Q: What is the starting design, and how does it sit on its target?

A: It is a 63-residue minibinder for the ribonuclease VapC from the Microgenomates group. All structures and binding effects here are computed, not observed in experiments.

Target: MKTYLIDTDVFIDFFKKRNQAVQLIEHLSTLGDFFVSVITVAELRSGWTGKEGVIYLPKLYDIAQVIPVTKEIAESAGEYRQRYAQQGKRLPTIDLLIAATAILRSCSLVTRNIKHYPMPELDLYREIY

Starting binder: MASRSELRSSRSFRRDKRRAIIKVIRLVAEFGDGDISFREAFEELSGNPDLMRAFLELLRDEQ

Backbone model:
Amino acid sequence: MKTYLIDTDVFIDFFKKRNQAVQLIEHLSTLGDFFVSVITVAELRSGWTGKEGVIYLPKLYDIAQVIPVTKEIAESAGEYRQRYAQQGKRLPTIDLLIAATAILRSCSLVTRNIKHYPMPELDLYREIY
Amino acid sequence: MASRSELRSSRSFRRDKRRAIIKVIRLVAEFGDGDISFREAFEELSGNPDLMRAFLELLRDEQ
Repeated sequence: MKTYLIDTDVFIDFFKKRNQAVQLIEHLSTLGDFFVSVITVAELRSGWTGKEGVIYLPKLYDIAQVIPVTKEIAESAGEYRQRYAQQGKRLPTIDLLIAATAILRSCSLVTRNIKHYPMPELDLYREIY
Repeated sequence: MASRSELRSSRSFRRDKRRAIIKVIRLVAEFGDGDISFREAFEELSGNPDLMRAFLELLRDEQ
């Protein structure tokens, strides 16, 4: 049974009822369990009105288990930031926190922004739309 | 106080609930695209008032 960390962009498309995201999420739900970062919860909420939040947050929590940003996740993200800065790459801290979450929790990361995630330790789900 | 049987039932309930929510969102998407009629969506949700309420709630939000 696989575990998937679903990124913000995929959940945006899913809750907007975009056909490809709905099909992807339904397919993955036959393969394993879903997780969502608390960072993604904040990003989704920022795009919703208060009324939309009342409707969509409970459904998100029924679909996926929320992973907090732990001390270990934060430290790992900082280490990746330093590693890639030494290579001349300035990756956004938010993306590094998502990557560290997926790596430390052994999740396959489901995102359309694959170019933001160069680290070989990260299992990226490749059959994205 | 969760026994082994209660833990298995809780896991099954969570997966059933996830499946139900995904199904409702799929039906809203299909209805909005014109791929199914309201009657067809209703038949898929028949016998489950919680799913019907969720469907109608999500359909109203799209308007």

The binder's first helix lays I21, I22 and I25 on a largely hydrophobic target surface that includes F14, F15, I25 and I63. Its third helix rests against target I55, Y56 and K59, and salt bridges flank both.

Q: What does I22Q/V28D/D61V do to the binder?

A: This variant is expected to be a much weaker binder, and the parent sequence stays. Binder I22 packs on target I25 and E26, V28 on target K17, and D61 on target I55 and Y56. The variant has no reliable pose. Making two hydrophobic contacts polar may be responsible, but the changes cannot be separated.

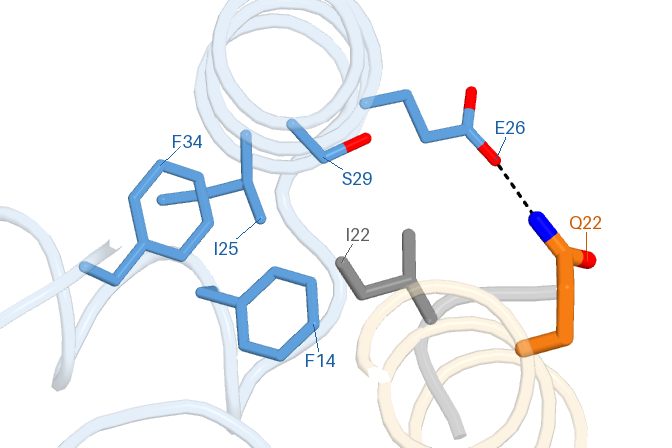
I22Q near target F14, I25 and E26, with the old side chain gray, the new one orange and target residues blue. Throughout, dashed lines are the polar contacts of just the one model drawn; some don't hold up in repeat predictions, and the text doesn't count them.

Q: How about R18K/L58I/D61E?

A: A stronger binder is expected, and it becomes the parent sequence. Like the arginine, K18 hydrogen-bonds to the target backbone at S29 and G32 and packs on F34 and I63, but it adds a salt bridge to target D33. I58 keeps the leucine's contacts with target Y56 and K59. E61 loses a hydrogen bond to target Y56 and remains near the like-charged E52. The new bridge may help, though no change is isolated.

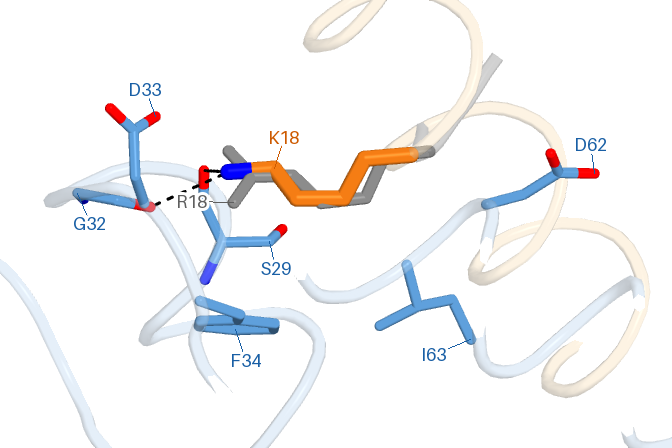
R18K beside target S29, G32, D33 and F34.

Q: And A29W?

A: The variant is expected to bind much more weakly and is set aside. Alanine touches only target K17, while tryptophan also reaches F14, F15 and V22. Elsewhere, binder K17 loses its salt bridge to target D62, suggesting that the bulky ring disturbs how the helix sits.

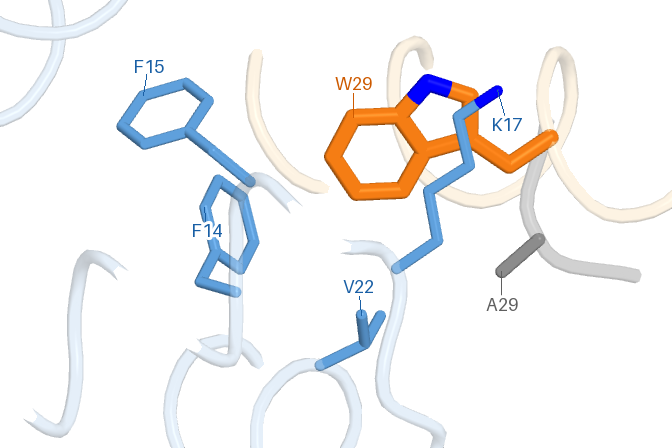
A29W among target F14, F15, K17 and V22.

Q: What happens with I21Y/E62W?

A: It is expected to be a far weaker binder, so neither change is kept. In the parent sequence, I21 packs on target K59, D62 and I63, and E62 pairs with target K17. No dependable pose emerges with the aromatic residues. Crowding or the lost charge could each contribute.

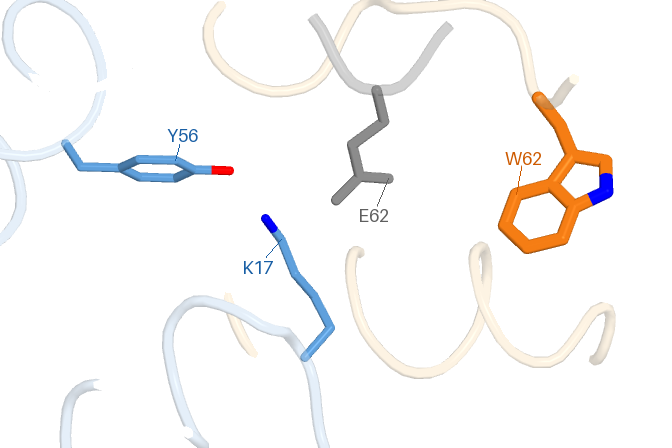
E62W laid onto the earlier pose, near target K17 and Y56.

Q: What about A29S?

A: Predicted binding is about the same, and alanine stays. Serine keeps the packing on target K17 and adds a hydrogen bond to its backbone. A small side chain seems to fit here, and the bond may merely replace one made with water.

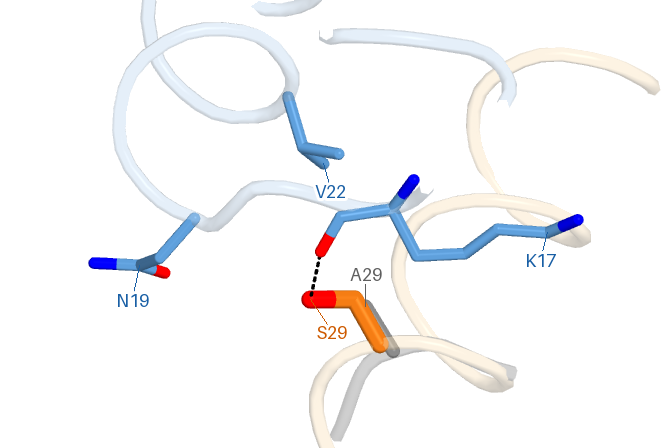
A29S beside target K17, N19 and V22.

Q: How does K17E/A29W fare?

A: Expect a much weaker binder, which is not carried forward. Binder position 17 gives up its packing and salt bridge with target D62, whose charge glutamate shares. W29 again reaches target F14, F15 and V22, and the pose shifts, taking binder I21 off target K59 and I63. A29W is already damaging alone, so the cost of K17E is unclear.

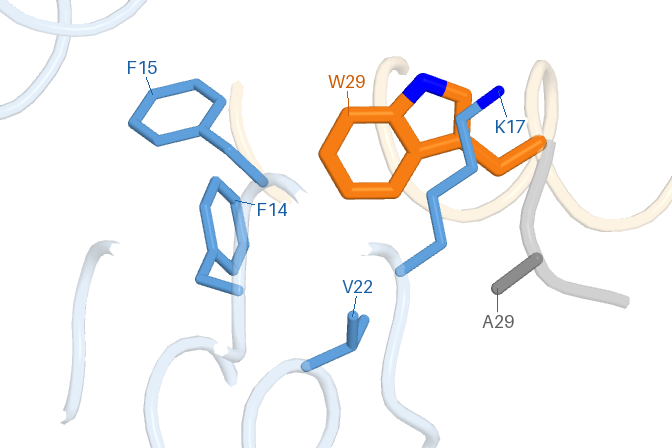
A29W, from the K17E/A29W variant, with target F14, F15, K17 and V22.

Q: What does K18Y do?

A: This too is expected to be a much weaker binder, and lysine remains. K18 lies along target F34 and I63 while reaching the backbone and D33. With tyrosine, no convincing pose is found, perhaps because a rigid ring cannot follow the path of a flexible chain.

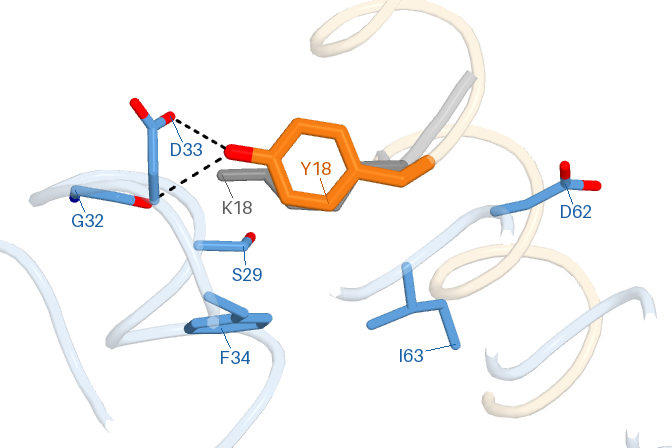
K18Y near target S29, D33, F34 and I63.

Q: And G32K?

A: The variant is expected to be a stronger binder and takes over as the parent sequence. Neither glycine nor lysine makes steady contact with the target. Elsewhere, binder I25 gains packing on target K17, and binder E62 a hydrogen bond to target Y56. The effect looks indirect, possibly because lysine favors a helix more than glycine does.

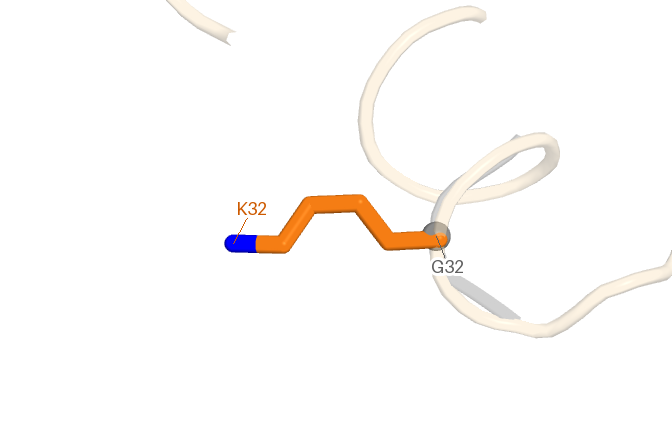
G32K, with no target residue close enough to draw.

Q: What about E61V?

A: It is expected to be a stronger binder, and valine is carried forward. Glutamate packs on target E52 and I55, holding its negative charge close to that of E52. Valine removes the likely repulsion and extends the packing to target K51 and Y56. That points toward I22Q or V28D as the trouble in I22Q/V28D/D61V, although the parent sequence differs.

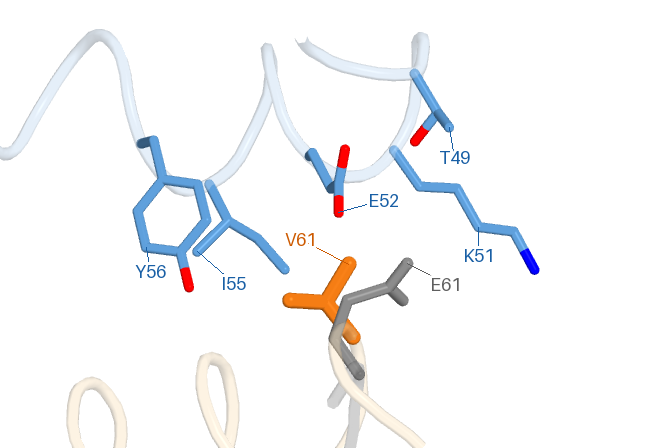
E61V against target K51, E52, I55 and Y56.

Q: How does R19H/E57R compare?

A: A weaker binder is expected, so the parent sequence stands. Binder R19 only grazes target S29 and T30, whereas histidine packs on and hydrogen-bonds to S29. R57 still touches target I55 but loses the glutamate's salt bridge to target K59. That loss may outweigh any gain at 19, though neither change appears alone.

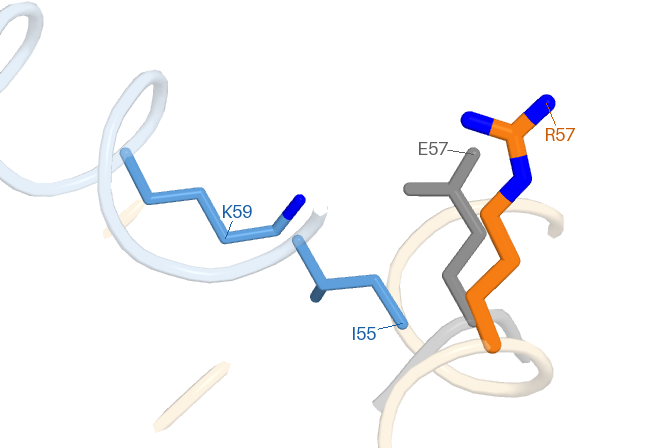
E57R beside target I55 and K59.

Q: What follows from R15Q/I22A/E57Y?

A: The result is expected to be a far weaker binder and is dropped. In the parent sequence, R15 pairs with target D33, E57 pairs with target K59, and I22 packs on target F14, I25, E26 and I63. The variant has no trustworthy pose, plausibly because it removes two bridging charges and shrinks a central hydrophobic residue at once.

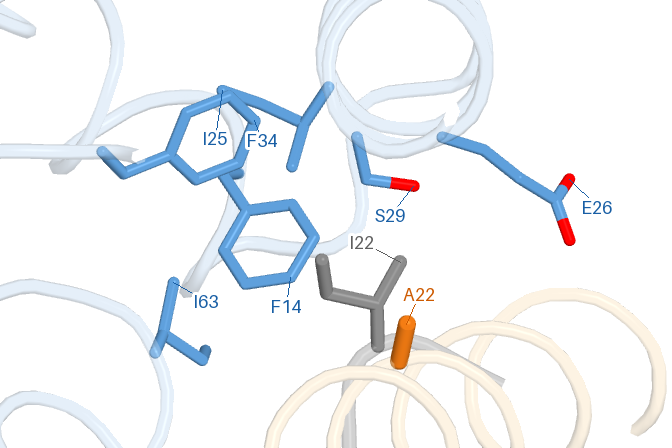
I22A laid onto the earlier pose, near target F14, I25, E26 and I63.

Q: And K18M/E62R?

A: Binding is expected to be roughly unchanged, and the parent sequence stays. Methionine keeps the packing on target S29, F34 and I63 but loses the backbone hydrogen bonds and the bridge to D33. R62 gives up the glutamate's links to target K17 and Y56. The contacts do not explain why these losses cost so little, but a flexible chain that packs may be the main need at 18.

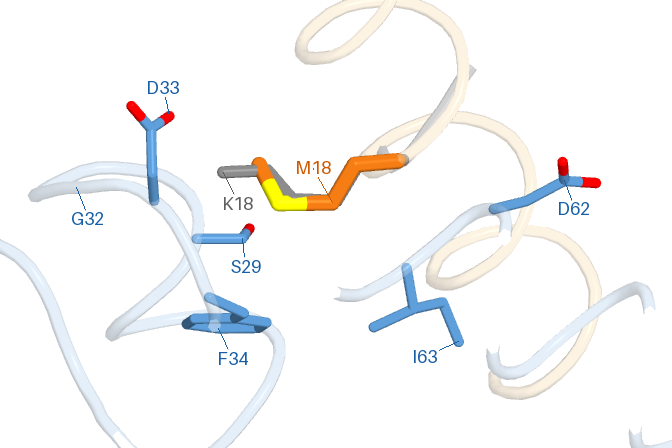
K18M beside target S29, F34 and I63.

Q: What does K17L/E62D do?

A: This variant is expected to be a stronger binder, and it becomes the parent sequence. Binder L17 still packs on target D62, without the lysine's salt bridge. Binder D62 keeps both the bridge to target K17 and the hydrogen bond to target Y56 using a shorter side chain. Binder R19 also gains a hydrogen bond to the backbone of target S29. The credit cannot be divided between the changes.

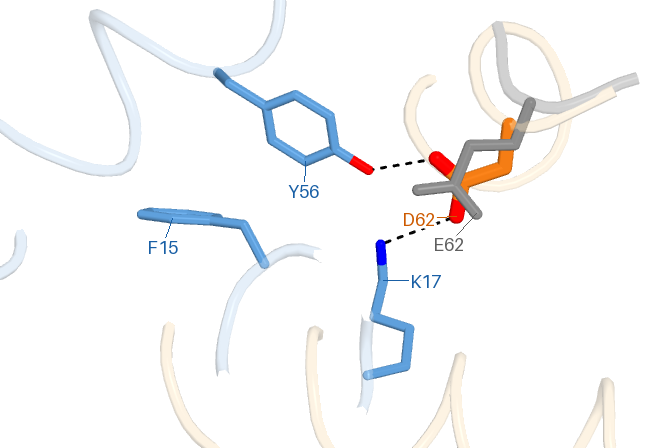
E62D near target F15, K17 and Y56.

Q: How about V24G?

A: It is expected to be a weaker binder, so valine stays. Neither residue touches the target steadily, yet binder K18 and R19 lose their hydrogen bonds to the backbone of target S29, and K18 leaves target F34. Glycine may loosen the helix that positions them.

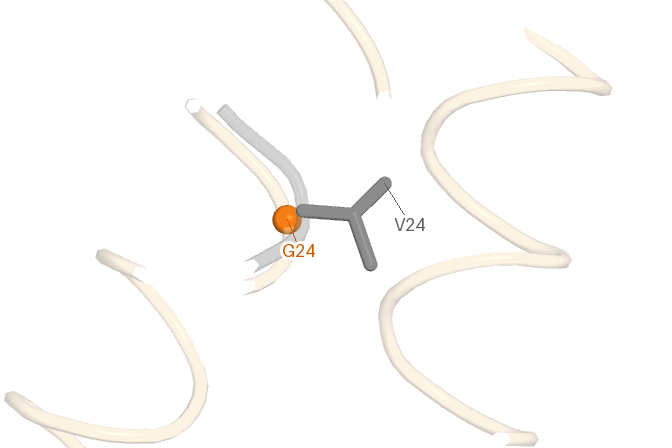
V24G, with no target residue near enough to show.

Q: What about S3T?

A: No real difference in binding is expected, and serine is retained. The position lies in a loop near the binder's N-terminus, where neither side chain makes lasting contact with the target.

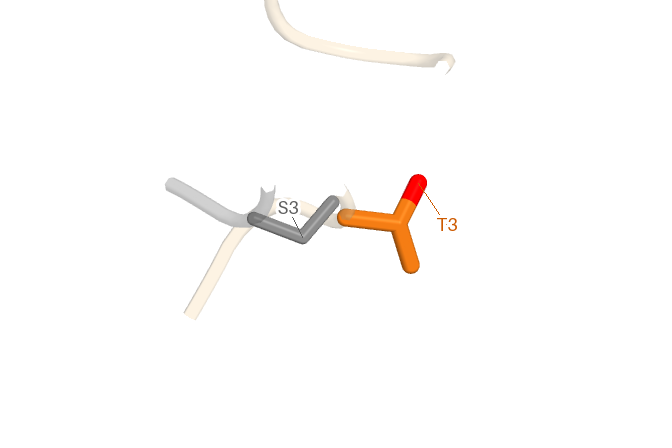
S3T, with the old binder laid onto the new pose and no target residue close enough to draw.

Q: And F13G?

A: Predicted binding stays about level, and the change is not kept. Neither residue at this first-helix position has a steady target contact. Binder R4 and R8 gain salt bridges to target D62, while R19 loses its backbone hydrogen bond to target S29, and these effects may offset each other.

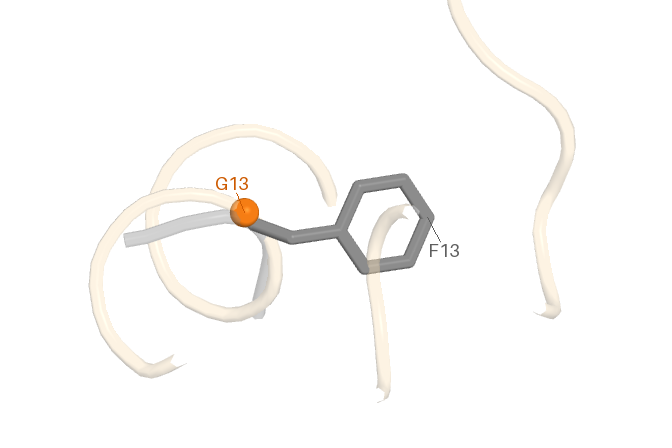
F13G, with no target residue within drawing range.

Q: Which design is best overall?

A: The one carrying K17L/R18K/G32K/L58I/D61V/E62D relative to the start. It is expected to be a much stronger binder than the starting design, and its interface is predicted with confidence.

Final binder: MASRSELRSSRSFRRDLKRAIIKVIRLVAEFKDGDISFREAFEELSGNPDLMRAFLEILRVDQ

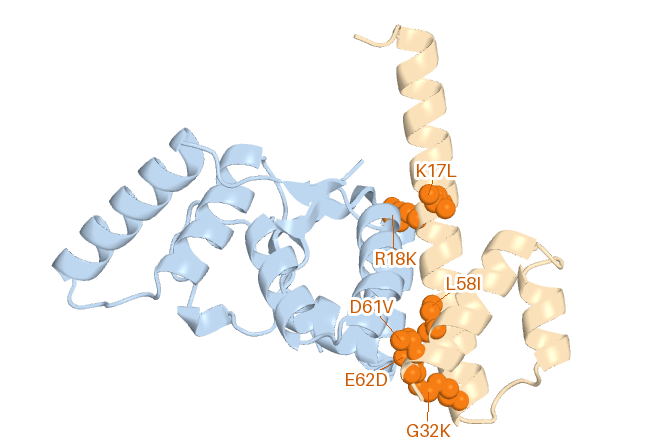
The final complex, with the target pale blue, the binder pale orange and side chains that differ from the start as orange spheres.

Q: What does this target want from a binder?

A: The predictions favor aliphatic side chains at binder positions 21, 22 and 25, covering target F14, F15, I25, F34 and I63. Position 18 suits a long, flexible chain such as lysine, and 29 a small one. On the third helix, they favor hydrophobic residues at 58 and 61, against target I55 and Y56. Around the edges, binder R15, R26, E57 and D62 pair with target D33, E26, K59 and K17 respectively, though none is tested alone, and the bridges from binder positions 17 and 62 appear dispensable.

The predictions argue against bulky rings at binder positions 18 and 29, an acid at 61 beside target E52, and glycine at 24 or 32. With less certainty, they also discourage shrinking I22 or making it polar, and removing the negative charge at 57.